Tuning an antibody Fv against a Lar family protein

The target is a restriction alleviation protein of the Lar family, or possibly one domain of it.

Target sequence: MKPMMNDDGLLECPFCGGISAYKDYCHHRSMHNVACGDCGCGTDEWLYEEGAVKSWNTRNGHLYTADDYKQDAVERANGL

The binder is an antibody Fv, starting from these variable domains: VH: EVQLVESGGVLVKPGGSLKLSCAASGFTFDTSIMSWVRQTPEKRLEWVATILMDAIYQYYTDDVKGRFTVSRDNARNNLFLQMSHLRSEDTGIYYCSRFEPGIGFDFWGRGTTLTVSS VL: DIQMTQSPTSLSVSVGETVTITCRISENVGGYVAWYQQKEGKSPQLLVYAASNLADGVPSRFSGSGSGTQYSLKINSLQSEDFGNYYCQHYFHYPFTFGGGTKVEIK

This is the structural model for those sequences.
């Protein structure tokens, strides 16, 4: 069963299950991470937003992308 | 025109210390991430150190941690590499380079040669 | 550390030939791969960044490609000024590492 993905393209939190994950940036370190807005769980810091997003969206070695959720969006638009 | 000019490379005995300098011009130095990259006699390229624009954060390759310190003077557009406990394996050409996220090492200096030998 | 295995180590070729250099990487680096050219007695110069973007002033006979863990640099119709050493490099996260280099020399 695939995890839920929020409107920002970020999976549900692997710790608490919340869908409030967000992209963050530290101006001091010029580094990116992804964190859960509910419990504060987050990725390590990455030079690029892409690295942080991929780190967050990988579960058990599988990277989830927007393509994995395209059919869900089509079914929702068609009232299924 | 971007220019990066390294200096200070000389012959040093093992265990010695040396400070390399890099004079920068032609770009906004104080908003640029700066790095040192070295080239061994075997022509291998090795990243050595990177310093962020405000000089608070530095990153080093494992081989040089505790021996090398990268620093910068943003008022004078200078980058520095303080080296101590030098080894023969530190022998090479040391390049000053600008690191641009998303691009890589987009400008390189001419290099300064360090030789560590008895 | 991310290991970068560059092949071939050397090439002996004639002007006008097409050259392909490959960089195999121990993990996915998200396309944050650069290629550098170093001519004899000179410092390295950026050729390609982000896998496939030509740096300013680089002739169109150069091209970069690849994704994930495998990247290539291609030189179409090699010119006499193209002889030298070529290096791949990732800049995805610290530490940054380079490939071992490829020497391209006159046959």
């Amino acid at each position: 069963m695939k995890p839920m993905m929020n409107d920002d393209g970020l999976l549900e939190c692997p710790f608490c299950g919340g869908i409030s994950a967000y992209k963050d940036y530290c101006h001091h370190r010029s580094m990116h991470n992804v964190a859960c807005g509910d419990c504060g769980c987050g990725t390590d810091e990455w030079l690029y937003e892409e690295g942080a997003v991929k780190s967050w969206n990988t579960r058990n070695g599988h990277l989830y992308t927007a393509d994995d959720y395209k059919q869900d969006a089509v079914e929702r638009a068609n009232g299924l | 025109e971007v220019q990066l000019v390294e200096s200070g490379g000389v012959l040093v005995k093992p265990g010695g210390s040396l400070k390399l300098s890099c004079a920068a011009s032609g770009f906004t130095f104080d908003t640029s991430i700066m790095s040192w990259v070295r080239q061994t006699p075997e022509k291998r390229l090795e990243w050595v150190a990177t310093i962020l624009m405000d000089a608070i954060y530095q990153y080093y390759t494992d081989d040089v941690k505790g021996r090398f310190t990268v620093s910068r003077d943003n008022a004078r557009n200078n980058l520095f590499l303080q080296m101590s406990h030098l080894r023969s394996e530190d022998t090479g050409i040391y390049y000053c380079s600008r690191f641009e996220p998303g691009i890589g090492f987009d400008f390189w200096g001419r290099g300064t040669t360090l030789t560590v030998s008895s | 550390d991310i290991q970068m295995t560059q092949s071939p180590t050397s090439l002996s070729v004639s002007v006008g030939e097409t050259v392909t250099i490959t960089c195999r990487i121990s993990e996915n680096v998200g396309g944050y791969v650069a290629w550098y050219q170093q001519k004899e007695g000179k410092s390295p110069q950026l050729l390609v960044y982000a896998a496939s973007n030509l740096a300013d002033g680089v002739p169109s006979r150069f091209s970069g490609s690849g994704s994930g863990t495998q990247y290539s640099l291609k030189i179409n119709s090699l010119q006499s000024e193209d002889f030298g050493n070529y290096y791949c490099q990732h800049y995805f996260h610290y530490p940054f590492t380079f490939g071992g280099g490829t020497k391209v020399e006159i046959k």

The site spans two neighboring stretches of the target. One has loop residues H28 and R29, followed by S30 and M31 in a strand. The other runs through a loop, E45, W46, L47 and Y48, into a helix bearing E50, G51 and K54.

Binder residues carry H: for the heavy chain or L: for the light, and are numbered sequentially along each chain. Unprefixed residues are the target's, so L47 is a target leucine. Each candidate is compared with the parent sequence, meaning the best design up to that point. However believable they look, all structures and binding effects here are computed, not measured.

Within the binder, the L:Y32->M change in CDR-L1 decreases predicted affinity for the target. Neither the starting design nor this candidate can be placed reliably on the target, so there are no contacts to explain the drop.

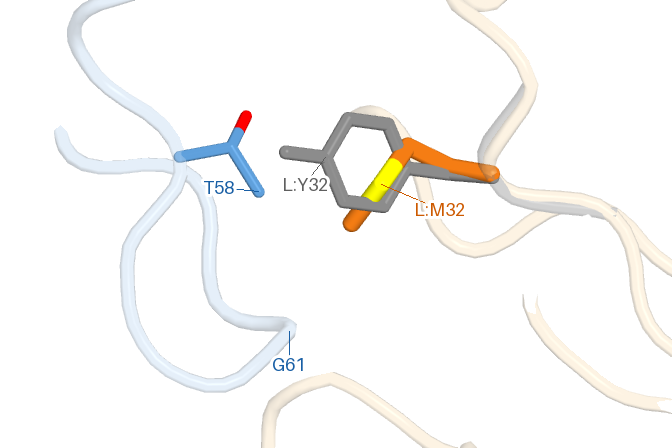
L:Y32->M near T58 and G61, with the old binder laid onto the new pose; the old side chain is gray, the new one orange and target residues blue. In every panel, a dashed line is a polar contact in that particular model; the text follows the consensus of the predictions, so the two can differ.

Should L:F92->S be made in CDR-L3, modelled recognition of the target deteriorates. A large hydrophobic ring gives way to a small polar group, but with the binding mode uncertain on both sides, I can't point to a lost interaction.

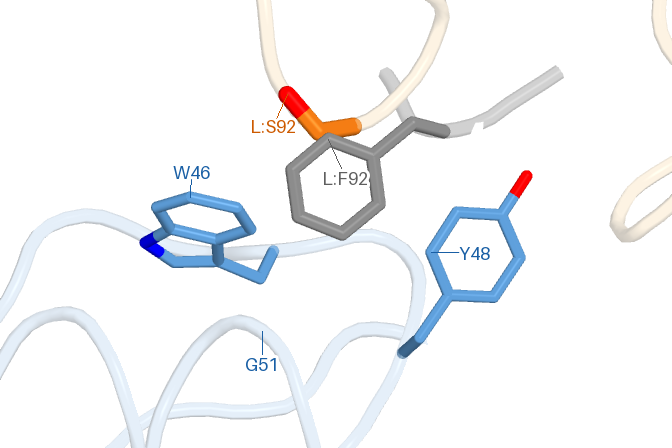
L:F92->S with target residues W46, Y48 and G51.

On the matter of L:Y94->G, also in CDR-L3, predicted binding suffers. Glycine removes the side chain and tends to loosen a loop, though the placement is again too uncertain to say which matters.

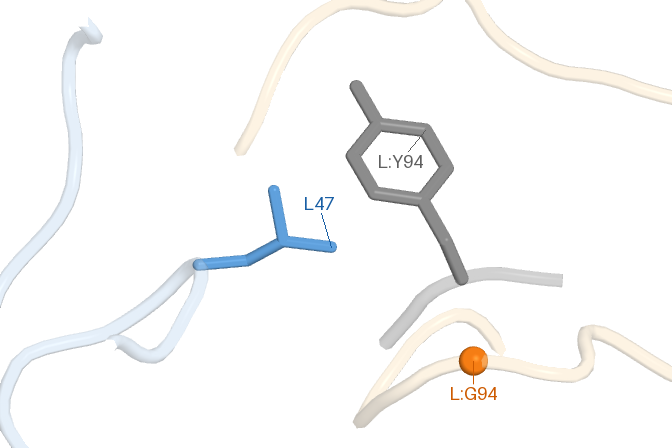
L:Y94->G with target residue L47.

L:Y32->L is predicted to weaken binding, and it leaves the pose unsettled. Both methionine and leucine lack tyrosine's ring and hydroxyl, so either feature may be useful here. The starting design remains the parent sequence.

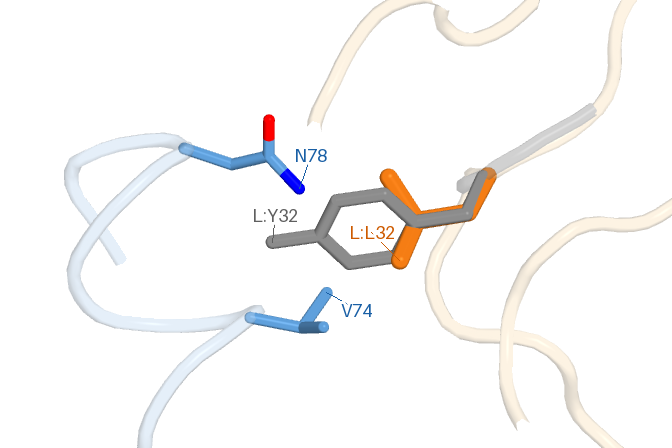
L:Y32->L near V74 and N78, with the old binder laid onto the new pose.

Within CDR-L3, the L:H93->N change increases computed affinity. Where the histidine version has no dependable pose, the asparagine hydrogen bonds to the backbone of E45 and L47 and rests against W46. Its short amide can both donate and accept hydrogen bonds, which suits a loop with exposed peptide groups and plausibly anchors the complex. This candidate becomes the parent sequence.

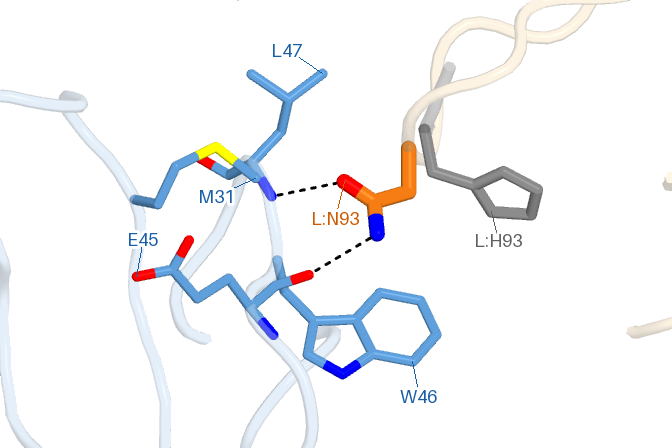
L:H93->N with target residues M31, E45, W46 and L47.

Should L:N93->L be made, recognition is expected to deteriorate. Leucine is similar in size and shape, but its side chain cannot hydrogen bond to the E45 and L47 backbone, and the pose becomes uncertain again. Filling the space is apparently not enough.

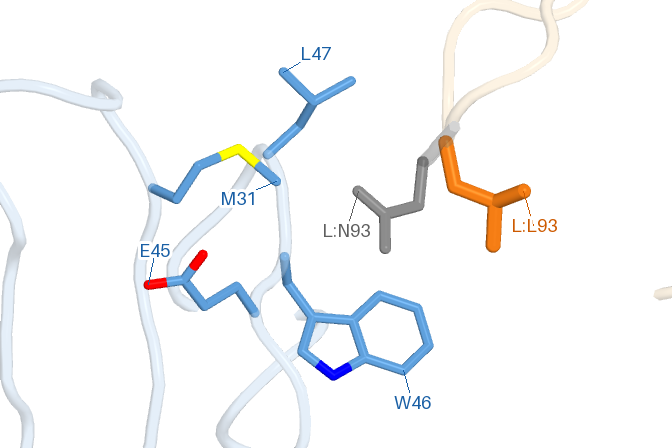
L:N93->L with target residues M31, E45, W46 and L47.

With L:N93->Q, modelled binding suffers. Glutamine still lies against W46 but loses the backbone hydrogen bonds, probably because its extra methylene puts the amide out of register. Elsewhere, L:Y94 comes away from M31, and H:Y57 trades packing on H28 for a hydrogen bond to R29. Length seems to matter as well as chemistry.

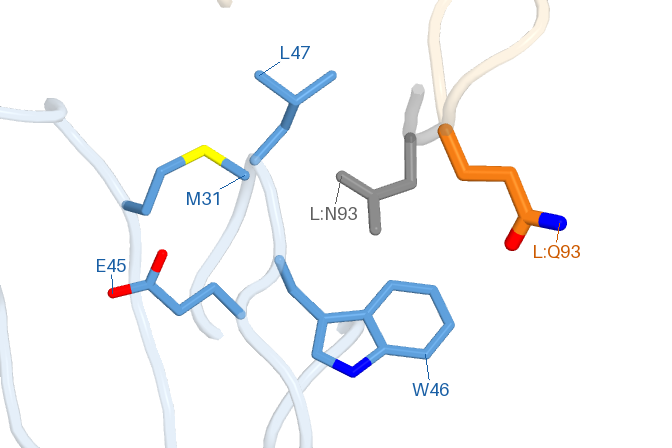
L:N93->Q with target residues M31, E45, W46 and L47.

L:Y94->H greatly weakens predicted binding. In the parent sequence, this tyrosine packs against M31 and L47, bridging the two stretches of the site. With histidine, no reliable pose remains. A smaller, more polar ring is presumably a poor cover for those two hydrophobic side chains.

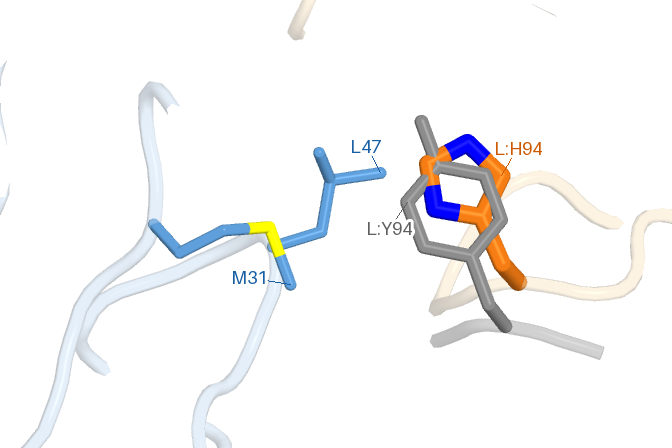
L:Y94->H with target residues M31 and L47.

The L:N93->K change decreases the binder's predicted affinity, and the model no longer settles on a placement. Lysine might look like a partner for acidic E45, but asparagine bonds to that residue's backbone, and a long, flexible amine is unlikely to copy its geometry. Asparagine stays.

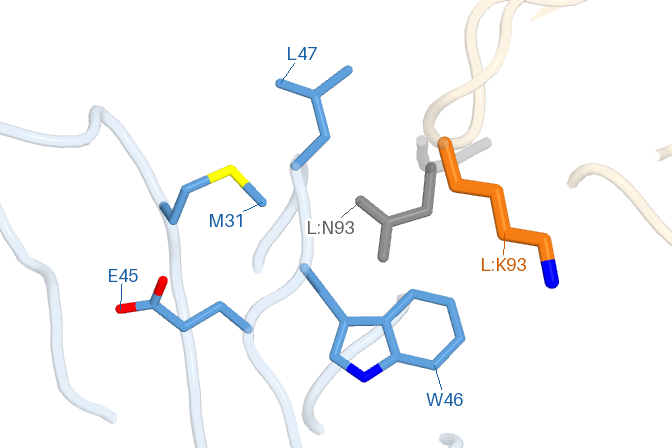
L:N93->K with target residues M31, E45, W46 and L47.

Should L:Y91->V be made in CDR-L3, computed recognition continues essentially unaltered. Both residues hydrogen bond to Y48 through their own backbone, which may be why the side chain can be swapped. H:F99 gains packing on L47 and the L:N28 backbone gains a hydrogen bond to K54, with no clear net benefit. The parent sequence keeps its tyrosine.

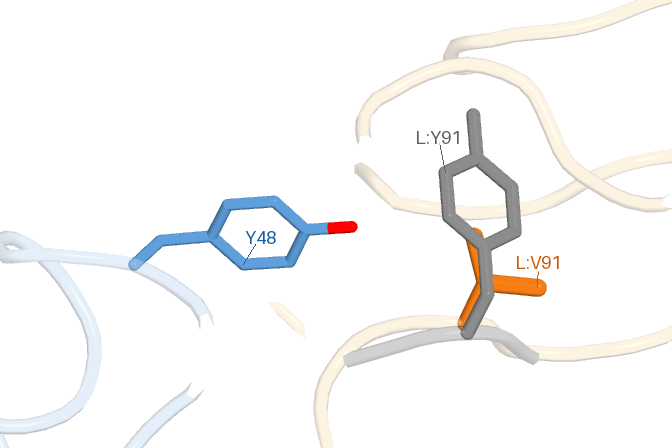
L:Y91->V with target residue Y48.

As for L:Y94->S, predicted binding suffers badly. The tyrosine's packing on M31 and L47 gives way to an ill-defined pose. Serine keeps a hydroxyl but has neither the ring nor the reach, which suggests that broad nonpolar surface is what counts.

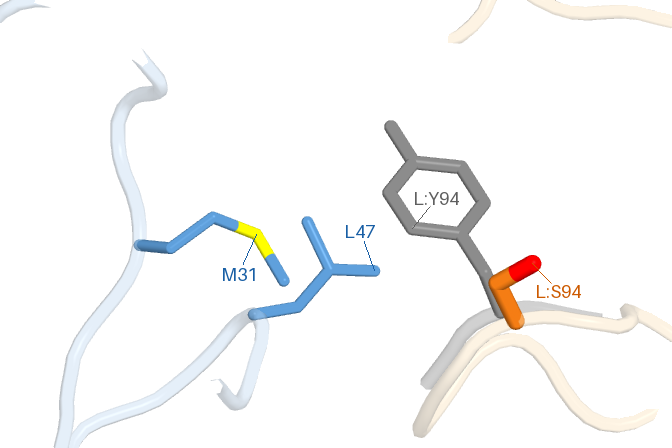
L:Y94->S with M31 and L47, the variant laid onto the earlier design's pose.

H:I33->F in CDR-H1 improves modelled binding. Isoleucine makes no consistent contact with the target, while phenylalanine just grazes S30. The larger ring may fill space at the edge of the interface or support nearby loops, but so light a touch doesn't fully explain the gain. The change joins L:N93 in the parent sequence.

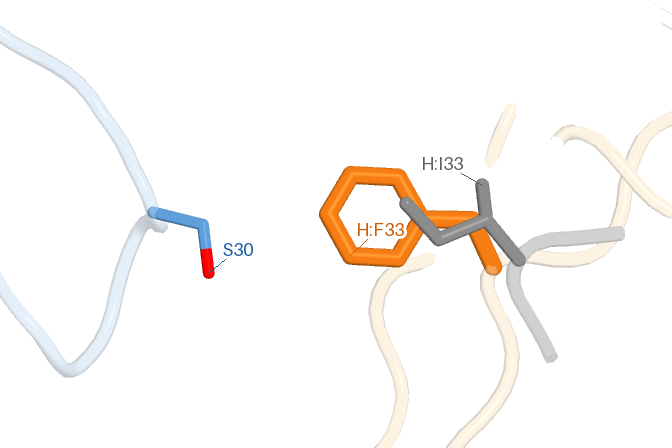
H:I33->F with target residue S30.

Within CDR-H3, the H:P101->G change decreases expected affinity. Either residue only brushes Y48, but with glycine the neighboring H:G102 loses its backbone hydrogen bond to Y48. Proline's rigidity probably holds the loop in the shape that this bond needs, so a residue can matter while making little contact itself.

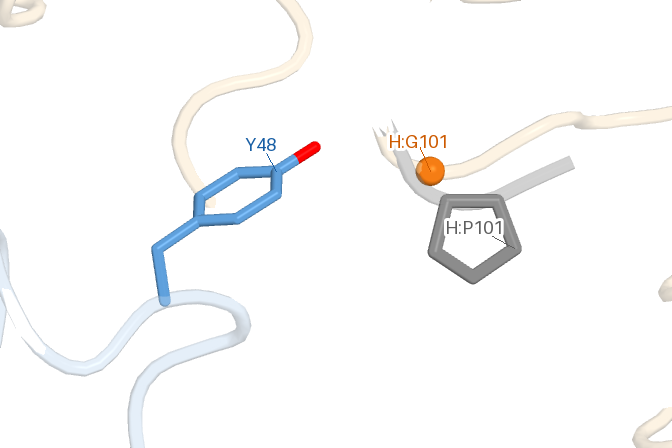
H:P101->G with target residue Y48.

Should L:F96->L be made in CDR-L3, predicted recognition deteriorates. Phenylalanine sits firmly against L47, whereas leucine hardly reaches it. Both are hydrophobic, so the likely difference is the size and flat face of the ring.

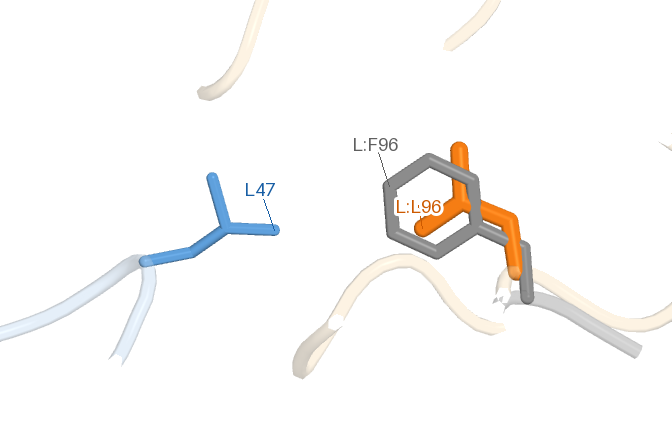
L:F96->L with target residue L47.

On the matter of H:D54->L in CDR-H2, computed binding suffers. Neither residue engages the target consistently, so contacts don't account for this result. Aspartate may help shape the loop or supply a useful charge, but that is a guess.

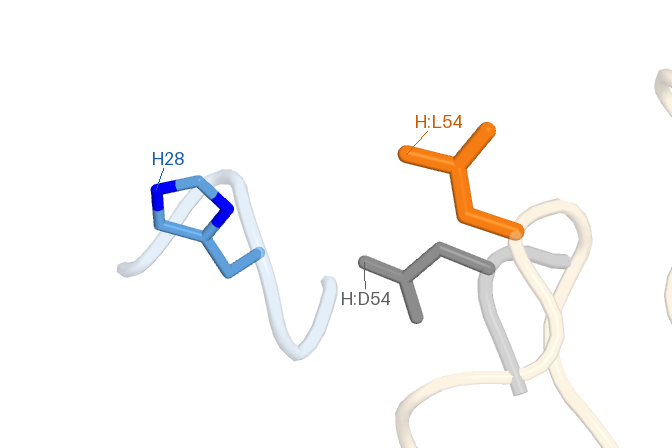
H:D54->L with target residue H28.

L:Y94->E is predicted to weaken binding sharply. The packing on M31 and L47 disappears along with any trustworthy pose, and a carboxylate would be costly to bury against those residues. Glycine, histidine, serine and glutamate all fall short here, consistent with a need for a large, mostly nonpolar side chain.

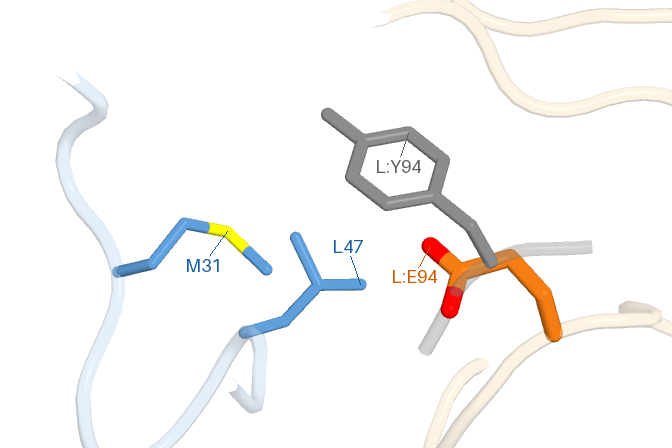
L:Y94->E with target residues M31 and L47.

Within CDR-L1, the L:G30->L change increases predicted affinity. Glycine makes only glancing contact with E50, while leucine packs against both E50 and K54, and L:N28 now packs on K54 too. Although these helix residues are charged at their tips, their stems are hydrocarbon and can plausibly give leucine a nonpolar surface to lie on. This change is kept.

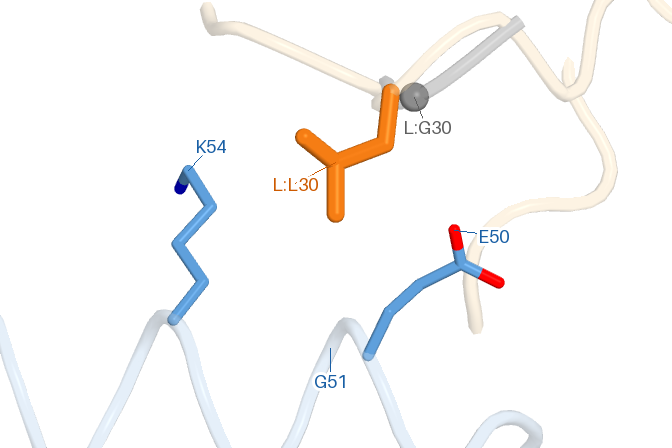
L:G30->L with target residues E50, G51 and K54.

The best design overall combines L:H93->N, H:I33->F and L:G30->L. It is predicted to bind far better than the starting design, though confidence in its modelled interface is only moderate.

Final sequences: VH: EVQLVESGGVLVKPGGSLKLSCAASGFTFDTSFMSWVRQTPEKRLEWVATILMDAIYQYYTDDVKGRFTVSRDNARNNLFLQMSHLRSEDTGIYYCSRFEPGIGFDFWGRGTTLTVSS VL: DIQMTQSPTSLSVSVGETVTITCRISENVLGYVAWYQQKEGKSPQLLVYAASNLADGVPSRFSGSGSGTQYSLKINSLQSEDFGNYYCQHYFNYPFTFGGGTKVEIK

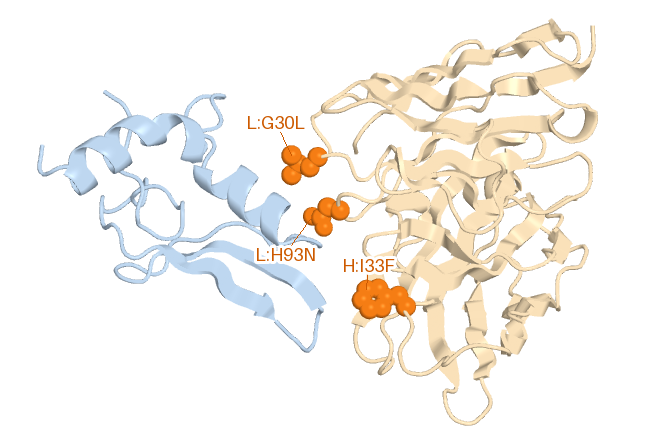
The whole final complex, with the target pale blue, the binder pale orange and side chains that differ from the start as orange spheres.

What the predictions favor is a binder centered on the target loop from E45 to Y48, with CDR-L3 doing much of the work. L:N93 supplies a short amide for the loop's backbone, and aromatic rings surround it: L:F92 on W46 and G51, L:Y94 on M31 and L47, and L:F96 and H:F99 on L47. Y48 takes hydrogen bonds from the backbones of L:Y91 and H:G102. The first of these survives a switch to valine, while the second seems to depend on H:P101.

On the helix side, the models favor leucine at L:30 against E50 and K54, beside L:N28 on K54 and L:Y32, which packs on Y48 and hydrogen bonds to E50. On the other side, H:L52 rests on R29 and H:Y57 on H28 and R29, although neither position was varied. Phenylalanine is preferred at H:33 and aspartate at H:54, for reasons that remain unclear.

The predictions argue most strongly against smaller, polar or charged replacements for L:Y94. They also discourage longer or purely hydrophobic side chains at L:93, giving up the rings at L:32, L:92 and L:96, and loosening CDR-H3 with glycine at H:101.